The binder covered a patch of cytochrome c-550 from Bradyrhizobium diazoefficiens where a helix and neighbouring loops presented nonpolar side chains among several lysines. A lysine offers a partner both a charged tip to pair with and a hydrocarbon stem to lean against.

Target sequence: QDAAAGKTSFNKCLACHAIGEGAKNKVGPELNGLNGRKSGTAPDYSYSDANKNSGITWDEATFKEYIKDPKAKIPGTKMAFAGIKNETEINNLWTFVSQFDKDGKIKQ

Starting binder, a helical miniprotein of 75 residues: LNLSRAERRILRLGYLMLRTGSERVSDEHTRVLKRNLARMSDEEAARLMETVQRYVNFMVDASDEAVRAMIRRLQ

The predicted pose of the binder on its target:
């Protein structure tokens, strides 16, 4: 798994999301501390009821299912993303995103 | 390209955001995108976001030459 390749792939998310120190909500919520975060709970972001009520806590498996087809995983989500189908790209993306704690710092 | 003026501006801002990493450009891109989404039906907003995401994916995946050629057409 390749965090540097994952960083490059994360550029596909920058239209809506930010990550790292100082990241703030954009059209979508900032993604710090995603591993273990309950869907719909980013600070200061107004989530849809579907996201809040999904019951999903983010981990590697759930992220990978979601990114492939967000509307299938959370019906009613406002995330208009056709998905990433390439497993290597998905693995690298998770490796990159999961490094960041809730403050946007890379876990040591 | 069959893109509205608003779509062209949003896509050009997205390109500049990706190319520069600028927080100021990212803020402008978000502001313009949110303003347009707020004025649309859910169906129109979904189509706009699909268009934005398709072009962003292209900008990341394609060669620099192909991306520059596409950006020139957005002028």
């Amino acid at each position: 798994q390749d965090a540097a390749a994952g960083k490059t792939s994360f550029n596909k998310c920058l239209a809506c999301h930010a990550i790292g120190e100082g990241a703030k909500n954009k059209v979508g919520p900032e993604l710090n501390g995603l591993n273990g975060r309950k869907s719909g709970t980013a600070p200061d972001y107004s989530y849809s009821d579907a996201n809040k009520n999904s019951g999903i806590t983010w981990d590697e498996a759930t992220f990978k299912e979601y990114i492939k087809d967000p509307k299938a995983k959370i019906p009613g989500t406002k995330m208009a993303f056709a998905g990433i189908k390439n497993e290597t790209e998905i693995n690298n993306l998770w490796t990159f995103v999961s490094q960041f704690d809730k403050d946007g710092k890379i876990k040591q | 390209l069959n893109l509205s003026r608003a779509e062209r501006r949003i896509l050009r801002l997205g390109y500049l955001m990706l190319r520069t990493g600028s927080e100021r450009v990212s803020d402008e891109h978000t502001r313009v995108l949110k303003r347009n989404l707020a004025r649309m039906s859910d169906e129109e907003a979904a189509r706009l976001m699909e268009t934005v995401q398709r072009y962003v994916n292209f900008m990341v995946d394609a060669s620099d030459e192909a991306v520059r050629a596409m950006i020139r057409r957005l002028q």

Every structure and binding outcome described here was computed, not measured. Each step edited the best binder so far, called the reference, and was compared with it.

## Step 1: Positions 14, 26, 29 and 66

Gly14Met + Ser26Asp + His29Ile + Ala66Glu improved predicted binding and became the reference. In helix 1, methionine reached target Leu14 and Ala15, where glycine had made no steady contact. In helix 2, Asp26 turned a hydrogen bond with target Lys26 into a salt bridge. Ile29 only grazed target Ala15 and Glu66 lay outside the interface, so the first two edits seemed the likelier contributors, though neither was isolated.

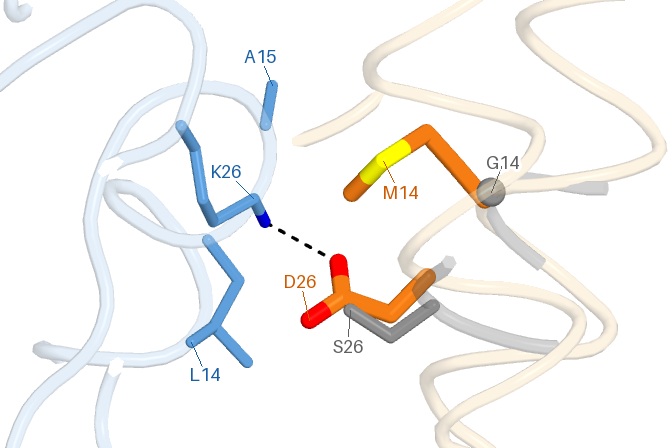
Ser26Asp and Gly14Met, with old side chains gray and new ones orange, beside target Leu14, Ala15 and Lys26 in blue. Each close-up shows one of several predicted models, with close polar atoms joined by dashes; the text counts only contacts that most of the models share.

## Step 2: Positions 14 and 57

Met14Phe + Asn57Asp came out far behind in the prediction. Phenylalanine still covered target Leu14 and Ala15, and Asp57 in helix 3 still lay against target Lys12. The contacts did not explain the loss.

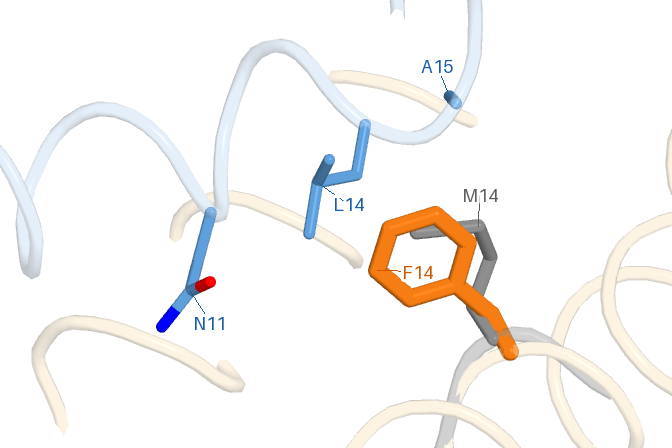
Met14Phe beside target Asn11, Leu14 and Ala15.

## Step 3: Position 57

Asn57Glu alone was predicted to weaken binding greatly. Glutamate rested against target Lys12 without forming a salt bridge, while binder Gln53 and Val56 lost their contacts with that lysine. Contacts appeared at target Ala80 and Ala82, suggesting that the longer, charged side chain had shifted helix 3 unfavourably.

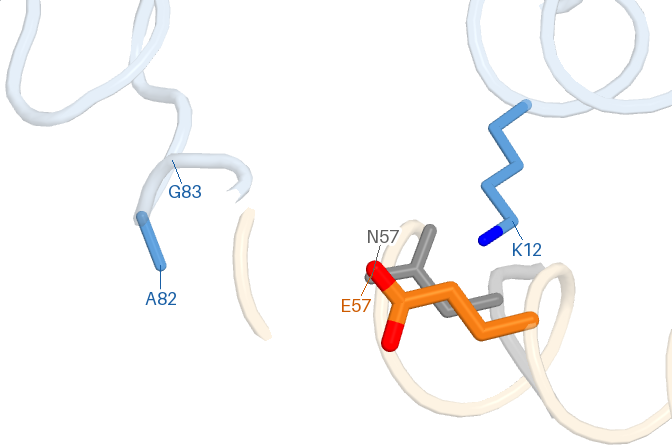
Asn57Glu with target Lys12, Ala82 and Gly83.

## Step 4: Positions 53 and 57

With Gln53Asp + Asn57Glu, predicted binding was sharply reduced. The hydrogen bond from position 53 moved from the backbone of target Lys12 to that of Phe81, and binder Glu23 lost its salt bridge to target Lys24. Since Asn57Glu was costly alone, the effect of Asp53 remained unclear.

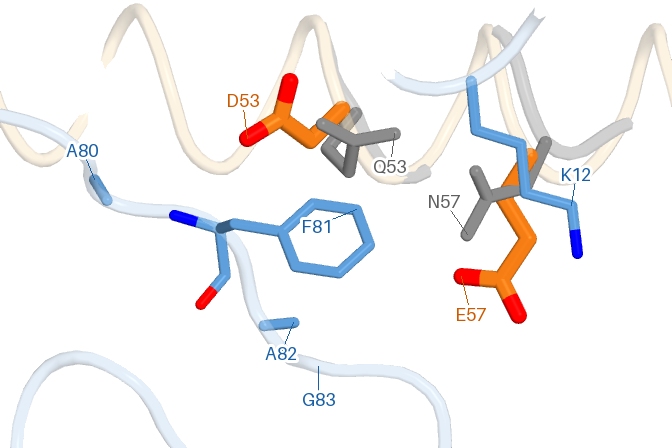
Gln53Asp and Asn57Glu near target Lys12 and Ala80 to Gly83.

## Step 5: Positions 17, 23, 33 and 50

Met17Val + Glu23Asp + Leu33Glu + Glu50Leu fell behind in the prediction. The shorter Val17 and Asp23 no longer reached target Leu14 and Lys24, respectively, and Glu33 put a charge against nonpolar target Val27. These changes probably outweighed the new packing of Leu50 against target Ala80 and Phe81.

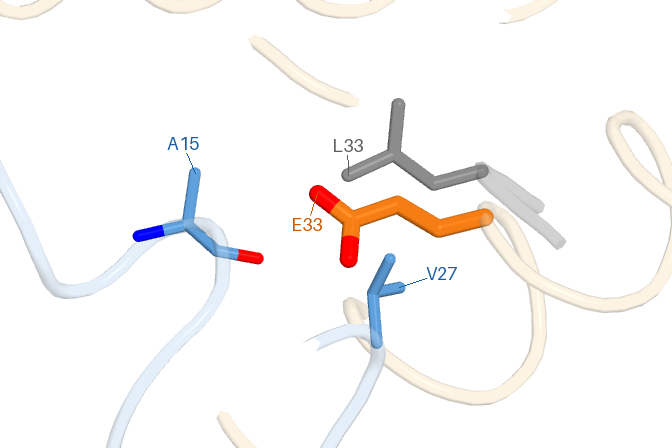
Leu33Glu beside target Ala15 and Val27.

## Step 6: Positions 14, 38, 42 and 57

Predicted binding dropped steeply with Met14Tyr + Ala38Asp + Asp42Glu + Asn57Asp. Tyr14 added hydrogen bonds to the target backbone at Asn11, Leu14 and Ala15, as did Glu42 at Gly76. However, binder Glu23 let go of target Lys24, and binder Gln53 of the target Lys12 backbone. New hydrogen bonds may gain little, because polar groups must shed water to form them.

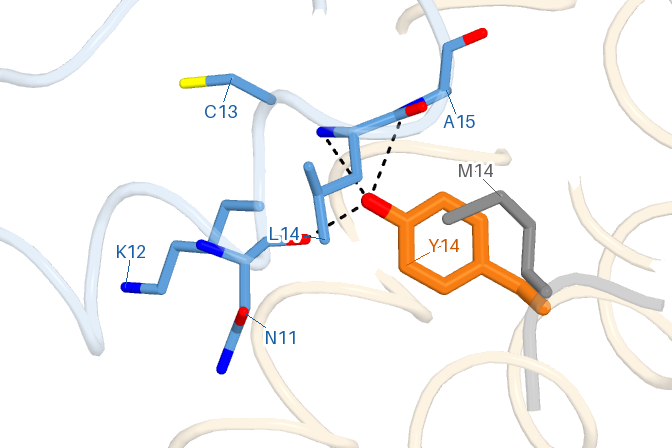
Met14Tyr alongside target Asn11 to Ala15.

## Step 7: Position 1

Leu1Ser came out slightly ahead in the prediction and was carried forward. Neither residue at the binder's N-terminus made steady contact with the target, leaving the small gain unexplained.

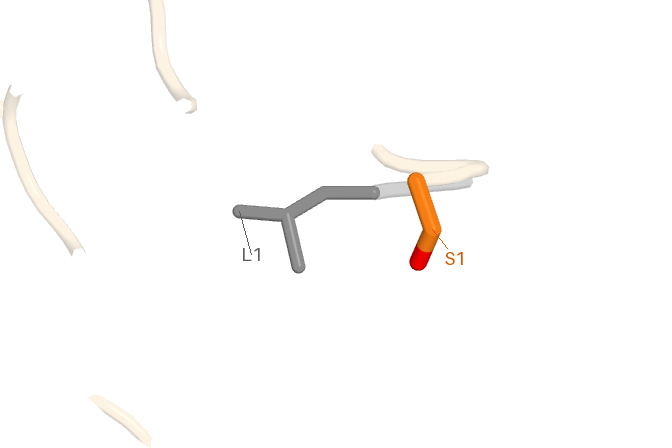
Leu1Ser, with no target residue close enough to draw.

## Step 8: Positions 27, 29, 57 and 60

Asp27Glu + Ile29Met + Asn57Ser + Val60Glu greatly reduced predicted binding. Glu60 formed a salt bridge to target Lys12, but binder Asp61 lost its own, and the new carboxylate sat near the like charge of target Glu89. Ser57 hardly reached the lysine, and binder Gln53 lost its backbone bond there. The disturbance around that lysine was a plausible cause.

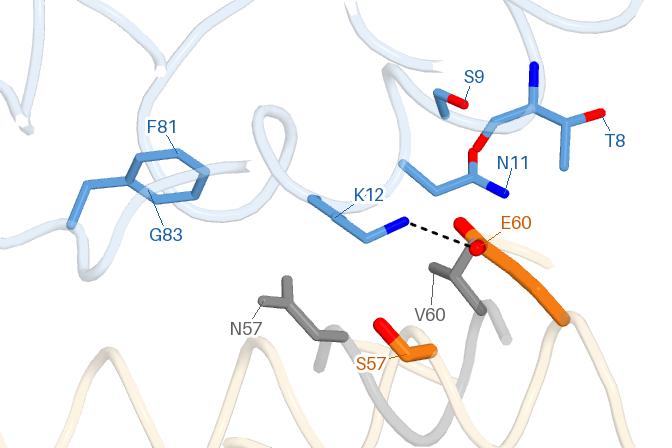
Val60Glu and Asn57Ser near target Thr8, Asn11, Lys12 and Phe81.

## Step 9: Positions 42, 49, 53 and 57

The prediction put Asp42Glu + Met49Phe + Gln53Asp + Asn57Trp far behind. Phe49 spread over target Cys16, Lys78, Met79 and Phe81, and Trp57 reached target Ile84. Meanwhile, binder positions 53 and 56 lost their hold on target Lys12. The added aromatic packing apparently could not make up for what was displaced.

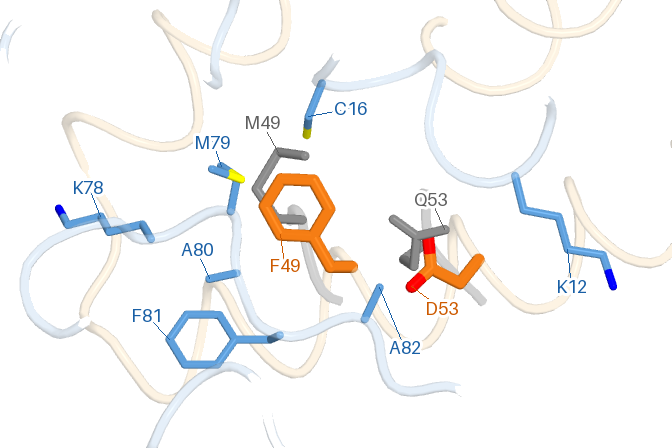
Met49Phe and Gln53Asp among target Lys12, Cys16 and Lys78 to Ala82.

## Step 10: Positions 29 and 54

Ile29Tyr + Arg54Lys left predicted binding essentially unchanged, and the reference stood. Tyrosine settled against target Ala15 and hydrogen-bonded to its backbone, while position 54 made no steady contact. Binder Leu33 lost target Ala15 and binder Gln53 lost its bond to target Lys12, so gains and losses may have cancelled.

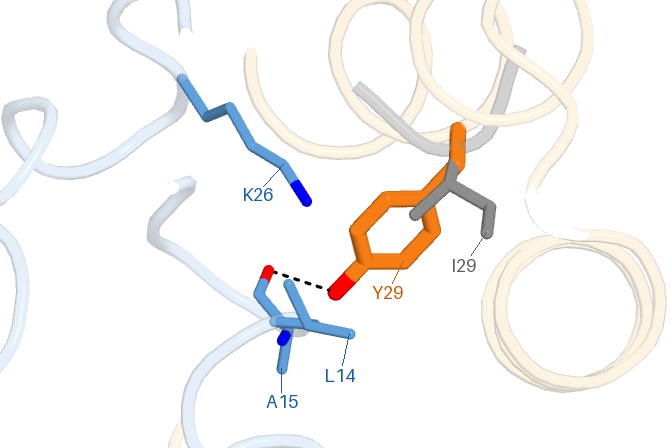
Ile29Tyr with target Leu14, Ala15 and Lys26.

## Step 11: Positions 18, 56, 57 and 61

Leu18Ile + Val56Met + Asn57Ser + Asp61Gly was predicted to weaken binding severely. The binder could not be placed reliably, so its new contacts were unknown. The replaced helix 3 residues had all engaged target Lys12, and glycine tends to destabilize helices; either fact may have mattered.

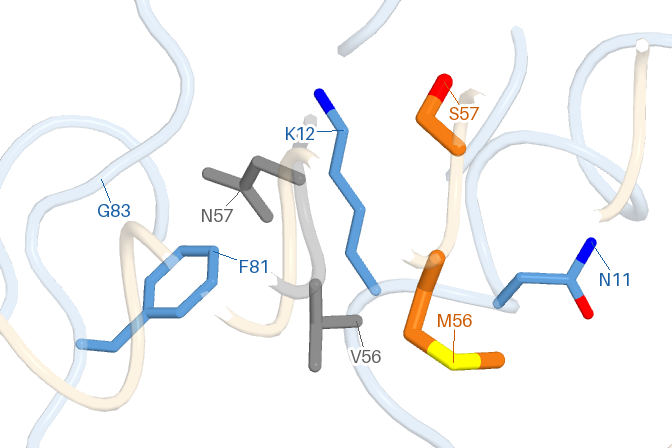
Val56Met and Asn57Ser with target Asn11, Lys12, Phe81 and Gly83.

## Step 12: Positions 14, 18, 33 and 56

Met14Tyr + Leu18Gln + Leu33Val + Val56Trp reduced predicted binding. Both aromatic residues hydrogen-bonded to the target backbone, but Gln18 lost target Asn11 and Val33 lost target Ala15. Binder Val60 and Asp61 also parted from target Lys12, perhaps crowded out by the tryptophan.

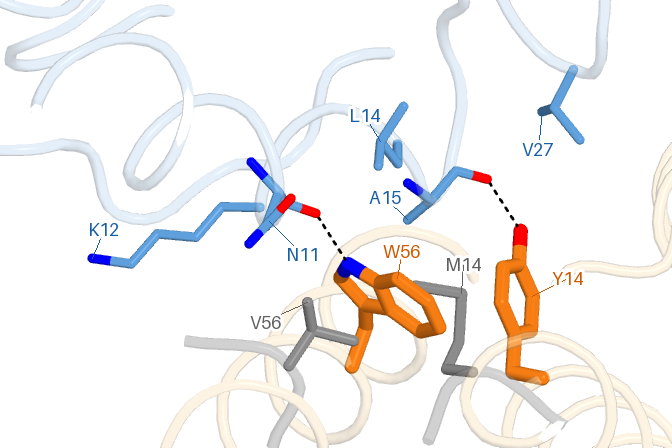
Val56Trp and Met14Tyr near target Asn11, Lys12, Leu14 and Ala15.

## Step 13: Positions 42 and 56

Asp42Glu + Val56Ile slightly improved predicted binding and became the reference. Ile56 kept valine's contact with target Lys12, and its extra carbon may have fitted the lysine stem better. Position 42 gave up a salt bridge with target Lys78 and merely brushed target Gly76. The contacts did not establish which edit helped.

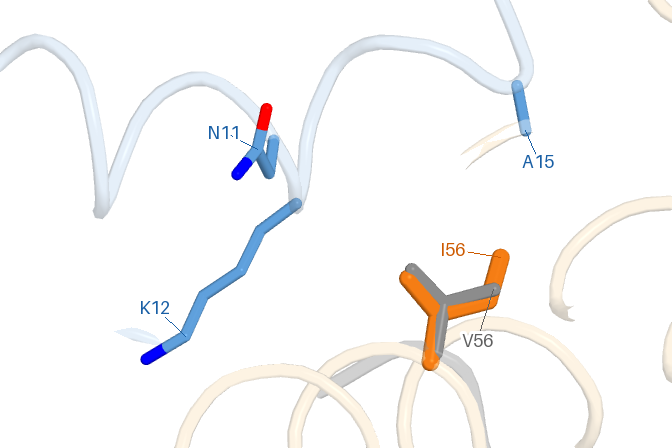
Val56Ile beside target Asn11, Lys12 and Ala15.

## Step 14: Position 57

On its own, Asn57Ser came out behind in the prediction. In this reference, the asparagine hydrogen-bonded to the backbone of target Ala82 and Gly83 while resting on target Lys12. Serine kept only the lysine contact, probably being too short to span the gap to the loop.

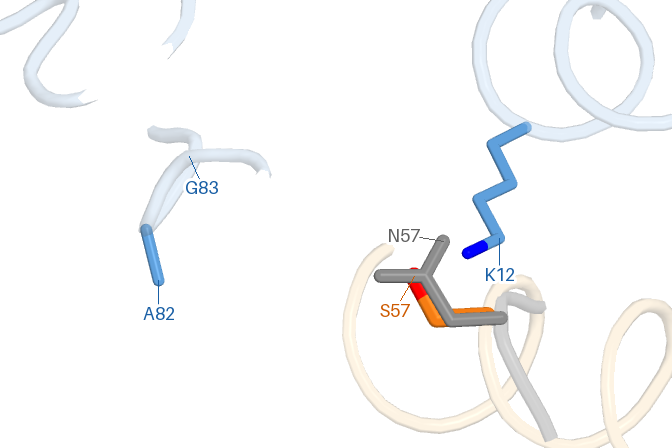
Asn57Ser with target Lys12, Ala82 and Gly83.

## Step 15: Positions 14, 27, 34 and 50

A large loss of predicted binding followed Met14Leu + Asp27Glu + Lys34Glu + Glu50Tyr. The new leucine kept target Ala15 but lost target Leu14, and Glu34 scarcely met target Val27. Binder positions 23 and 27 both lost their salt bridges to target Lys24. Tyr50 added contact with target Ala82, apparently too little to compensate.

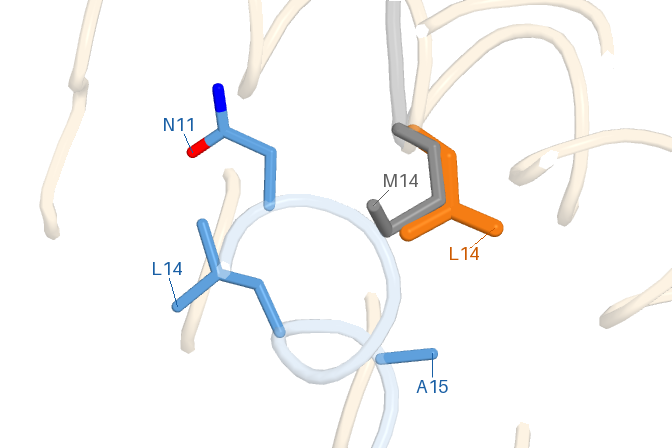
Met14Leu beside target Asn11, Leu14 and Ala15.

## Step 16: Position 42

Glu42Thr was predicted to weaken binding. Threonine sat more closely against target Gly76, and nearby binder residues engaged target Lys78. Elsewhere, binder Glu23 lost target Lys24 and binder Val60 lost target Thr8, suggesting that the binder had tipped toward one edge of the site.

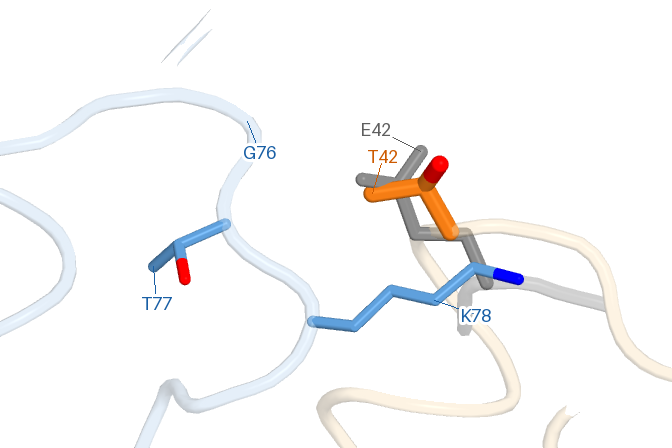
Glu42Thr near target Gly76, Thr77 and Lys78.

## What the target wants

The best design came from step 13 and was far ahead of the start in the prediction, with a confidently modelled interface. It carried Leu1Ser + Gly14Met + Ser26Asp + His29Ile + Asp42Glu + Val56Ile + Ala66Glu.

Final sequence: SNLSRAERRILRLMYLMLRTGSERVDDEITRVLKRNLARMSEEEAARLMETVQRYINFMVDASDEEVRAMIRRLQ

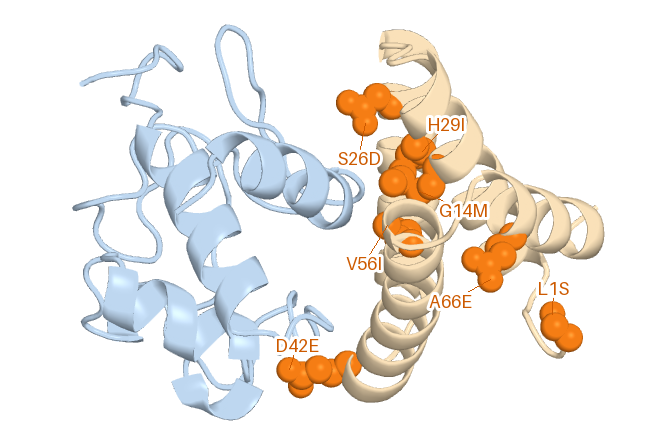
The final complex, with the target pale blue, the binder pale orange and side chains that differ from the start as orange spheres.

The predictions favoured a helix 3 that surrounded target Lys12: Gln53 bonding to its backbone, modest nonpolar residues at 56 and 60 against its side chain, and Asp61 pairing with its charge. The clearest preference was for binder Asn57, whose neutral amide also reached the backbone of target Ala82 and Gly83. Every design that replaced it fell behind, including two single edits.

Elsewhere, on the less direct evidence of combined edits, they favoured methionines at binder positions 14 and 17 over target Leu14, leucine at 18 against target Asn11, and leucine at 33 over target Ala15 and Val27. Acidic residues suited binder positions 23 and 27, facing target Lys24, and 26, facing target Lys26. They argued against acids at 57 despite the nearby lysine, and against gaining aromatic bulk or contacts around target Lys78 at the expense of the hold on target Lys12 and Lys24.